Nanobody variants against a Hymenobacter luciferase domain-containing protein

The target is a luciferase domain-containing protein from Hymenobacter.

Target sequence: MKLAAKGPLQPPPVLSGPGQQTAEIIQSWPAIIAATHWDFYHRTRVDGADFYVGEAELGHIHLNGEVHLAATPALGLPLLKQHLASPLPYGQGPGDWVSFMIRTAADADHATWLFRLNYDRLRGTAVDVLIERLRAVSGKS

Starting nanobody, numbered sequentially along the chain: QLQLVESGGGLVQAGGSMRLSCAASRNLNYYVPGWHRQAPGKQRELVAKIDVDGASYADSVKGRFTISRDNTKNTVYLQMNSLKVEDTAVYYCAAVQPNTFEDYWGQGTQVTVSS

In silico complex, binder last:
């Protein structure tokens, strides 16, 4: 996906809830580009923050705290199976995108972990290594 | 690739009604369908869309037009009532993936409202 395919590249908004903690941490990671997440039909109306690794979308955080993570099925299906993320009504197929709602500081910690898992995938970590990480968290946290 | 085909357009007298249909080649569960229109010499405008929170409409058509969907037929409808000459346009079906903003468009169907 081209970086400007969803609208003009502008700095992301400051999020009003715990999701801002996650947004700040993500932006500290190498090669992250953060931008405004626009409304998909009103592409000049702010609806959250997008995060990219190069030209690949990592995911986004909506103004209401809802995370959409561009996980791909190889990572997303295990996340759903282990109940570490939720199904997304508008995903392009099972596990292609997953969701998670940030309401509390603890939610923001979990969201940061979800984003880090997908960031490591985009940076070249083998999916089987990532699956071992998510299985170690599920049932032990 | 998602393909969209409009039907149901044509000539109608002012005050009349017309129903447009949009047949999708694949399941629309992962998209937000909508109707747009483009009158001669004007920019294309969103007329109606329908998402999980319900339908929304351009102010110019509220109360006269109704968007609906039939998931079993992968079809989206636009019921147009109390038609006015200014509703004359090419009507386009669209479907947008709300995460990636990928969009797919039909070829359009002409609606002509005569006085």
């Amino acid at each position: 996906m081209k970086l400007a395919a969803k609208g003009p590249l502008q700095p992301p908004p400051v999020l009003s809830g715990p999701g801002q903690q996650t947004a700040e941490i993500i932006q500290s990671w190498p090669a992250i580009i953060a931008a405004t997440h626009w409304d998909f039909y009103h592409r000049t109306r702010v609806d959250g923050a997008d995060f990219y690794v190069g030209e690949a979308e990592l995911g986004h955080i909506h103004l209401n705290g809802e995370v959409h993570l561009a996980a791909t099925p190889a990572l997303g299906l295990p996340l759903l199976k282990q109940h570490l993320a939720s199904p997304l009504p508008y995903g392009q197929g099972p596990g292609d995108w997953v969701s998670f709602m940030i309401r509390t500081a603890a939610d923001a910690d979990h969201a940061t972990w979800l984003f880090r898992l997908n960031y490591d995938r985009l940076r070249g970590t083998a999916v089987d290594v990532l699956i071992e990480r998510l299985r170690a968290v599920s049932g032990k946290s | 690739q998602l393909q969209l085909v409009e039907s149901g357009g044509g000539l109608v007298q002012a005050g009349g009604s017309m129903r447009l249909s949009c047949a999708a080649s694949r399941n629309l569960n992962y998209y937000v369908p909508g109707w747009h229109r483009q009158a001669p010499g004007k920019q294309r405008e969103l007329v109606a869309k329908i998402d999980v929170d319900g339908a929304s409409y351009a102010d110019s058509v509220k109360g006269r037009f109704t968007i609906s969907r039939d998931n079993t037929k992968n079809t989206v409808y636009l019921q147009m009532n109390s038609l006015k000459v200014e509703d004359t346009a090419v009507y386009y079906c669209a479907a947008v993936q709300p995460n990636t903003f990928e969009d797919y468009w039909g070829q359009g169907t002409q609606v002509t409202v005569s006085s």

All structures and effects described here are computed, so they are plausible predictions that no measurement has verified.

1. What does V32L+N99S do to the starting nanobody? Prediction: The pair is expected to reduce affinity sharply. In CDR1, V32 rests against target F40, Y41 and Y90. In CDR3, N99 hydrogen-bonds to target K6, H60 and H68 and lies against W97. The variant has no reliable placement on the target. Leucine may crowd the aromatic rings, and serine may be too short to reach the histidines, but their effects cannot be separated. The start remains the working design.

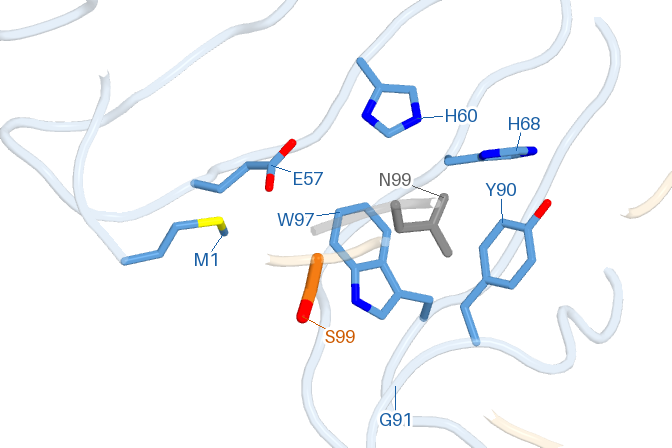
N99S near target H60, H68 and W97, with the old side chain gray, the new one orange and target residues blue. Here and below, any dashes link polar atoms that lie close in one sampled model; only those that persist from model to model count as bonds in the text.

2. How does the CDR3 edit P98F fare? Prediction: It is predicted to diminish binding greatly. Binder P98 nestles against target F40 and Y90, whereas the phenylalanine variant has no convincing bound arrangement. Proline offers a compact nonpolar ring and restrains the backbone, and a large aromatic side chain probably cannot fill either role here.

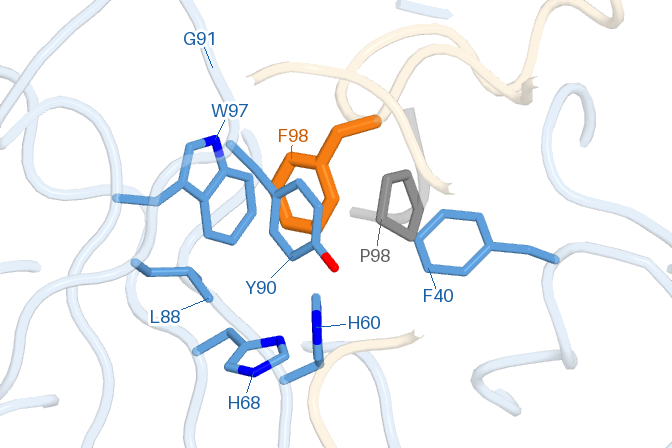
P98F with target F40, H60, H68 and Y90.

3. What follows from N99R? Prediction: This edit is expected to reduce affinity. The short amide of binder N99 suits hydrogen bonding with target H60 and H68. Arginine is longer and positively charged, so it may overshoot these partners, although the variant's position is too uncertain to assign new contacts.

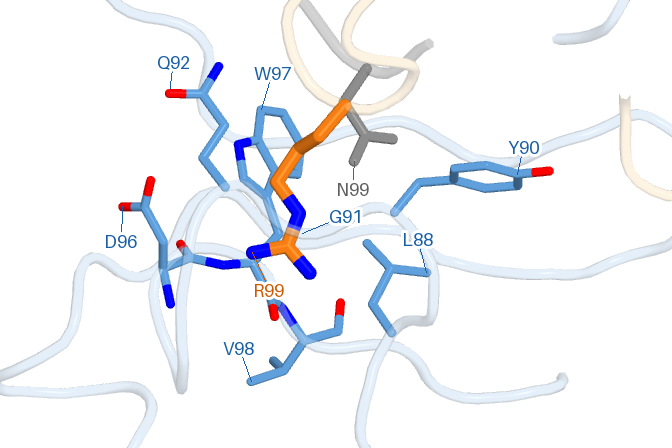
N99R laid onto the earlier design's pose, near target Y90, D96 and W97.

4. What happens with P98G? Prediction: Glycine is predicted to diminish binding severely. It removes the ring that meets target F40 and Y90, and no dependable complex emerges. Since both a larger and a smaller residue fare badly, proline's particular shape and its restraint on CDR3 probably matter more than size alone.

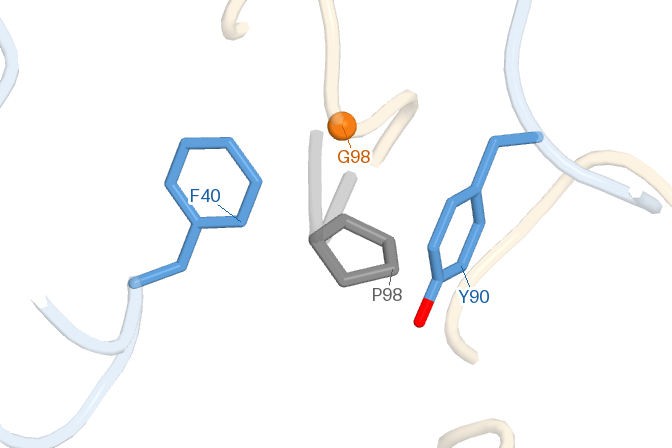
P98G beside target F40 and Y90.

5. What is the effect of D103E, further along CDR3? Prediction: The edit is expected to reduce affinity. Binder D103 forms a salt bridge with target R43. Glutamate keeps the charge but adds a carbon, which may put the acid at a less suitable distance. That remains an inference, because the variant cannot be placed with confidence.

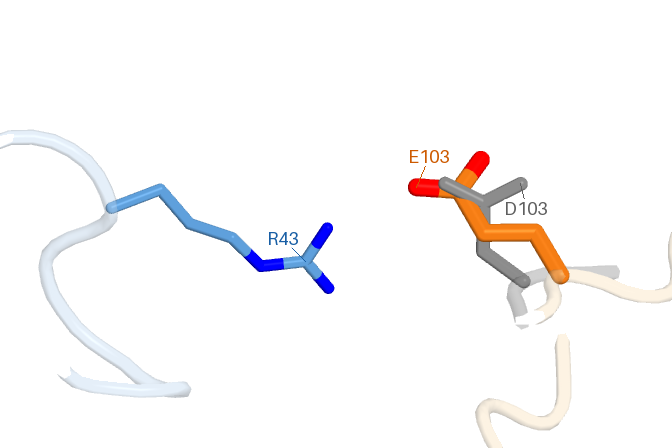
D103E beside target R43.

6. How does the CDR1 edit Y30W compare with the working design? Prediction: It is predicted to boost binding. Binder Y30 lies along target loop residues G91, Q92 and G93. W30 covers P89, Y90, G93 and P94, and its backbone hydrogen-bonds to that of G91, suggesting that the broader ring fits this loop better. Elsewhere, binder Q97 gains contact with target G91 and binder N99 with H68, while V32 loses its packing against target F40 and Y41, and Q97 its hydrogen bond to Y90. Y30W enters the working design.

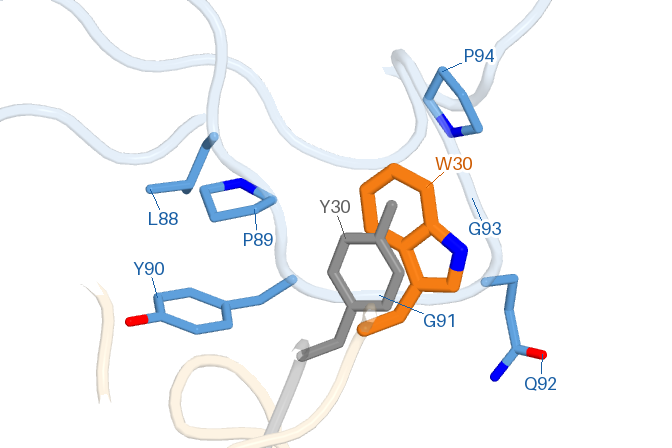
Y30W along the target stretch from L88 to P94.

7. What does D103W do in this setting? Prediction: Tryptophan here is expected to reduce affinity. In the current model, binder D103 lies against target F40, and W103 meets Y41 instead. Binder R26 also gains a hydrogen bond to target Q92, and P98 gains contact with F40. These contacts do not explain the decline, though removing a negative charge near target R43 may contribute.

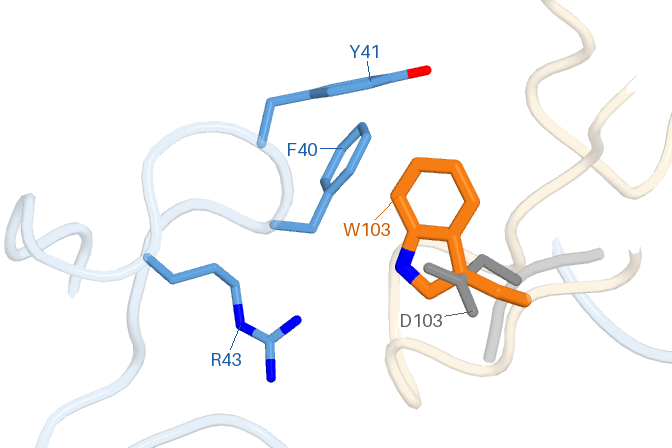
D103W with target F40, Y41 and R43.

8. How does V32I affect the nanobody? Prediction: It is predicted to diminish binding steeply. Binder V32 touches target Y90 in the working design, and with isoleucine the complex becomes uncertain. Both side chains are branched and nonpolar, differing by just one carbon, so there appears to be very little spare room here.

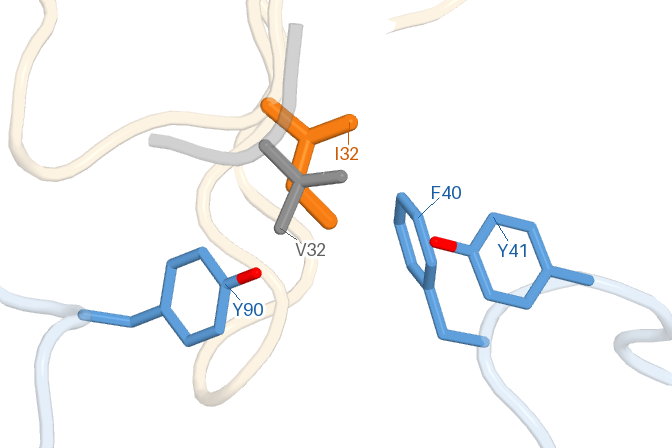
V32I among target F40, Y41 and Y90.

9. What comes of V96W in CDR3? Prediction: This edit is expected to reduce affinity considerably. Binder V96 sits against target F40, while the tryptophan variant finds no well-defined position. An aromatic neighbour does not necessarily call for an aromatic partner, and the bulky indole probably exceeds the space that valine fills.

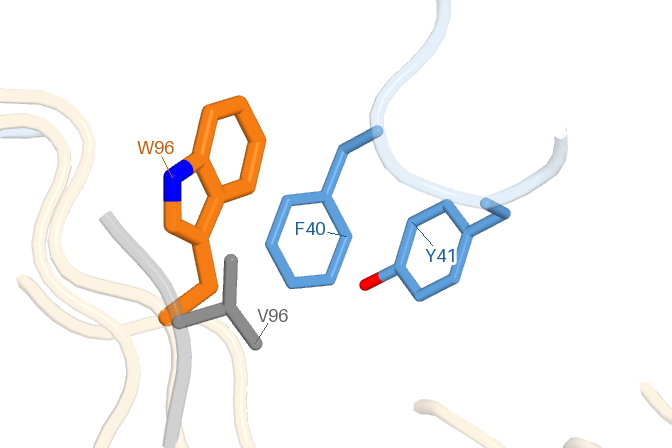
V96W laid onto the earlier design's pose, beside target F40 and Y41.

10. What if CDR3 carries F101R? Prediction: Arginine is predicted to diminish binding by a wide margin. Binder F101 fits against target K6, H37, W38, D39, F40 and R43. No trustworthy contacts can be assigned to its replacement. The edit probably gives up a well-fitted ring while bringing positive charge close to target K6 and R43.

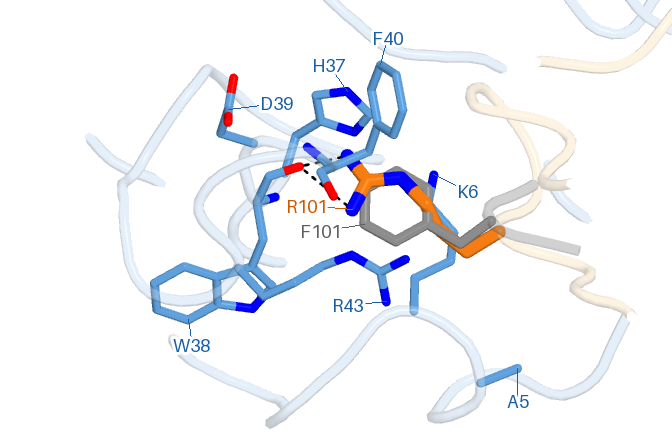
F101R with target K6, H37, W38, D39, F40 and R43.

11. Does the CDR3 edit Q97N make a difference? Prediction: It is expected to enhance affinity. Binder Q97 presses against target Y90 and G91, whereas the shorter N97 only grazes Y90. Binder V32 regains contact with target F40 and makes a backbone hydrogen bond to Y41. Binder W30 trades packing against target P94 for G91, and T100 loses contact with target W97. The shorter amide may help by letting its neighbours settle. Q97N joins Y30W in the working design.

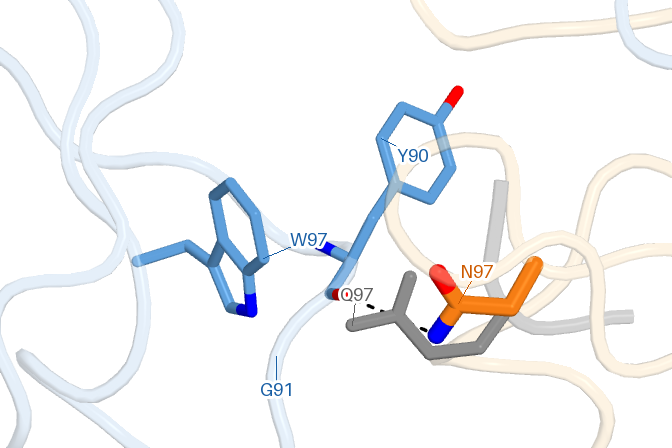
Q97N near target Y90, G91 and W97.

12. What is the result of W30G+V52W? Prediction: Together they are predicted to boost binding. In CDR2, V52 touches target P89 and makes a backbone hydrogen bond to Y90. W52 reaches target F40, H68 and Y90 and hydrogen-bonds to E66. Meanwhile, G30 only skims the target loop that W30 covered, and binder N99 loses a hydrogen bond to the Y90 backbone. The new tryptophan plausibly outweighs these losses, but this variant does not isolate either edit. Both are carried forward alongside Q97N.

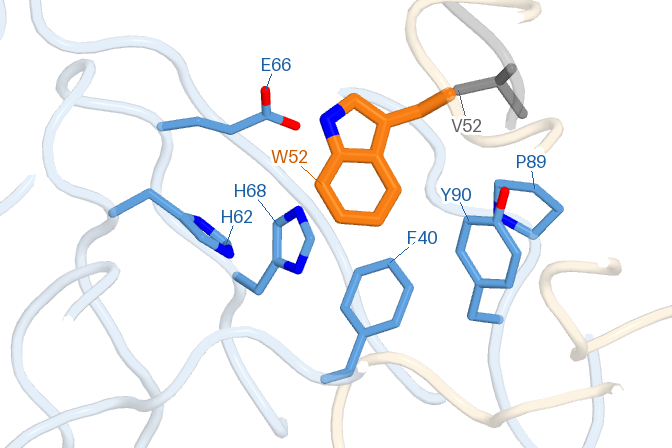
V52W with target F40, H62, E66, H68 and Y90.

13. Where does D103N leave the design? Prediction: The edit is expected to reduce affinity. Binder D103 forms a salt bridge with target R43 in the working design, and N103 hardly reaches that residue. Asparagine is similar in size but neutral, which points to the charge as useful. D103 stays.

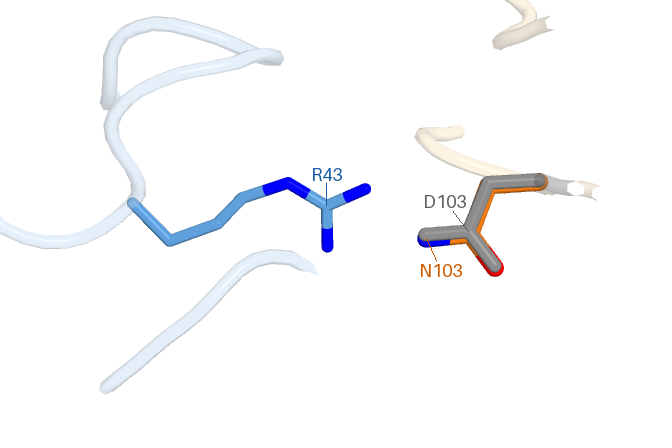
D103N next to target R43.

14. How does W52V+N99D perform? Prediction: This combination is predicted to diminish binding. Binder V52 keeps only a faint contact with target Y90, giving up F40, H68 and the hydrogen bond to E66. Binder D99 preserves the hydrogen bonds to target K6, H60 and H68, and T100 regains contact with W97. Lost packing at position 52 seems the likelier cause, although a cost from the new charge at 99 cannot be excluded. Neither edit is kept.

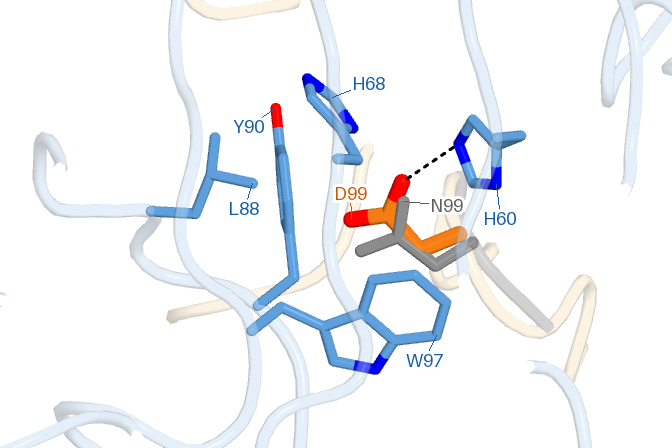
N99D near target H60, H68 and W97.

15. What does G30V change? Prediction: Valine is expected to enhance affinity. Binder G30 and V30 both just brush target P89, Y90 and G91, so the contacts do not account for the gain. One possibility is that valine steadies CDR1 by restricting a backbone that glycine leaves flexible. G30V becomes part of the working design.

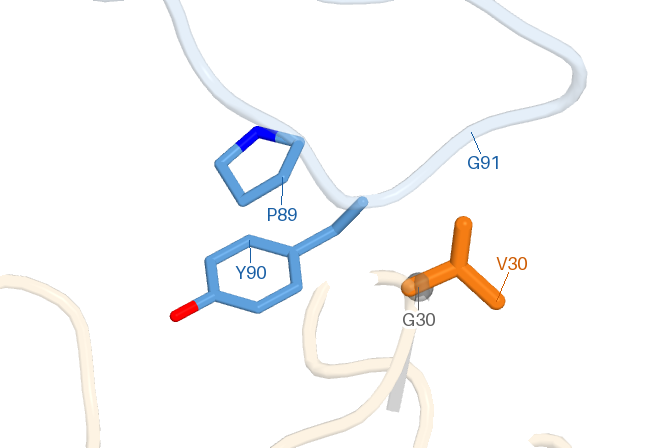
G30V beside target P89, Y90 and G91.

16. What happens with V32Y+D103E? Prediction: The pair is predicted to diminish binding drastically. Binder V32 contacts target F40 and Y90 and makes a backbone hydrogen bond to Y41, while D103 pairs with R43. How the variant would sit is unresolved. Tyrosine probably overfills position 32 and glutamate may misalign the salt bridge, in keeping with variants 8 and 5, but the share of each is unknown.

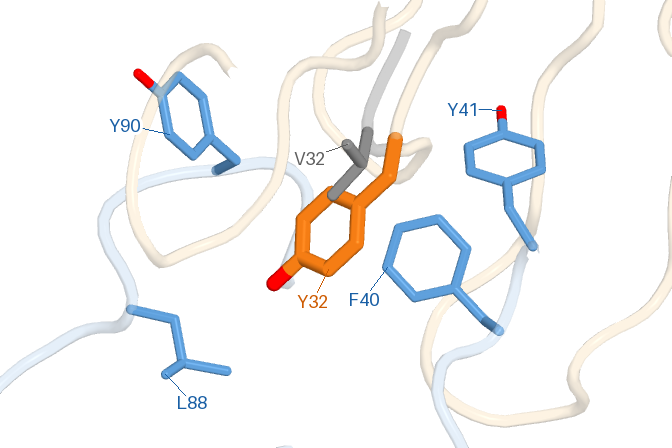
V32Y among target F40, Y41, L88 and Y90.

17. How does W52F compare with the working design? Prediction: It is expected to reduce affinity greatly. Binder W52 now spans target F40, H62, E66, H68 and Y90. F52 keeps the backbone hydrogen bond to Y90 but rests only against P89, and binder K49 loses contact with target F40. Aromatic character alone seems insufficient, and the reach of tryptophan's double ring probably matters. W52 is retained.

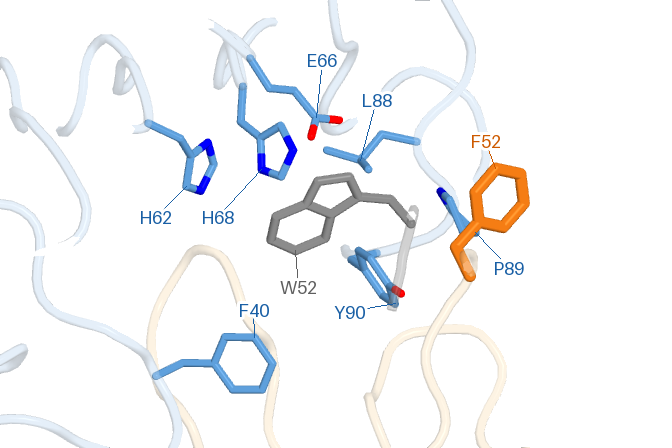
W52F with target F40, H62, E66, H68, P89 and Y90.

The best design overall is variant 15, which carries Y30V+V52W+Q97N relative to the start. Together these edits are predicted to boost binding greatly, and the interface is modelled with confidence.

Final sequence: QLQLVESGGGLVQAGGSMRLSCAASRNLNVYVPGWHRQAPGKQRELVAKIDWDGASYADSVKGRFTISRDNTKNTVYLQMNSLKVEDTAVYYCAAVNPNTFEDYWGQGTQVTVSS

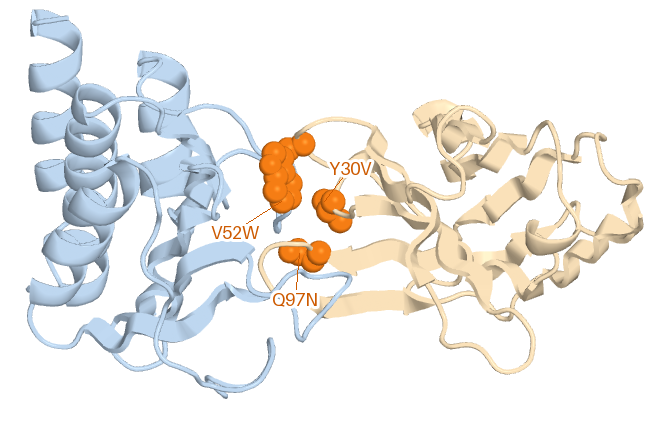
The whole final complex, with the target pale blue, the binder pale orange and side chains that differ from the start as orange spheres.

What does this target want from a binder? The predictions favor a close fit around target F40, Y41 and Y90. Compact nonpolar side chains at binder V32, V96 and P98 supply much of it, with H36, L46, K49 and A94 also surrounding target Y41. Large rings are favored at two places: tryptophan at 52, reaching target H62, E66 and H68, and phenylalanine at 101, against target K6, H37 to F40, and R43.

The favored polar partners are a short hydrogen-bonding side chain at binder 99, where asparagine engages target H60 and H68, and aspartate at 103 opposite target R43. At the lightly contacting positions, asparagine is preferred to glutamine at 97, and valine to glycine at 30.

The predictions argue against enlarging binder V32 or V96, replacing P98, shrinking W52, putting arginine at 99 or 101, or altering the length or charge of D103.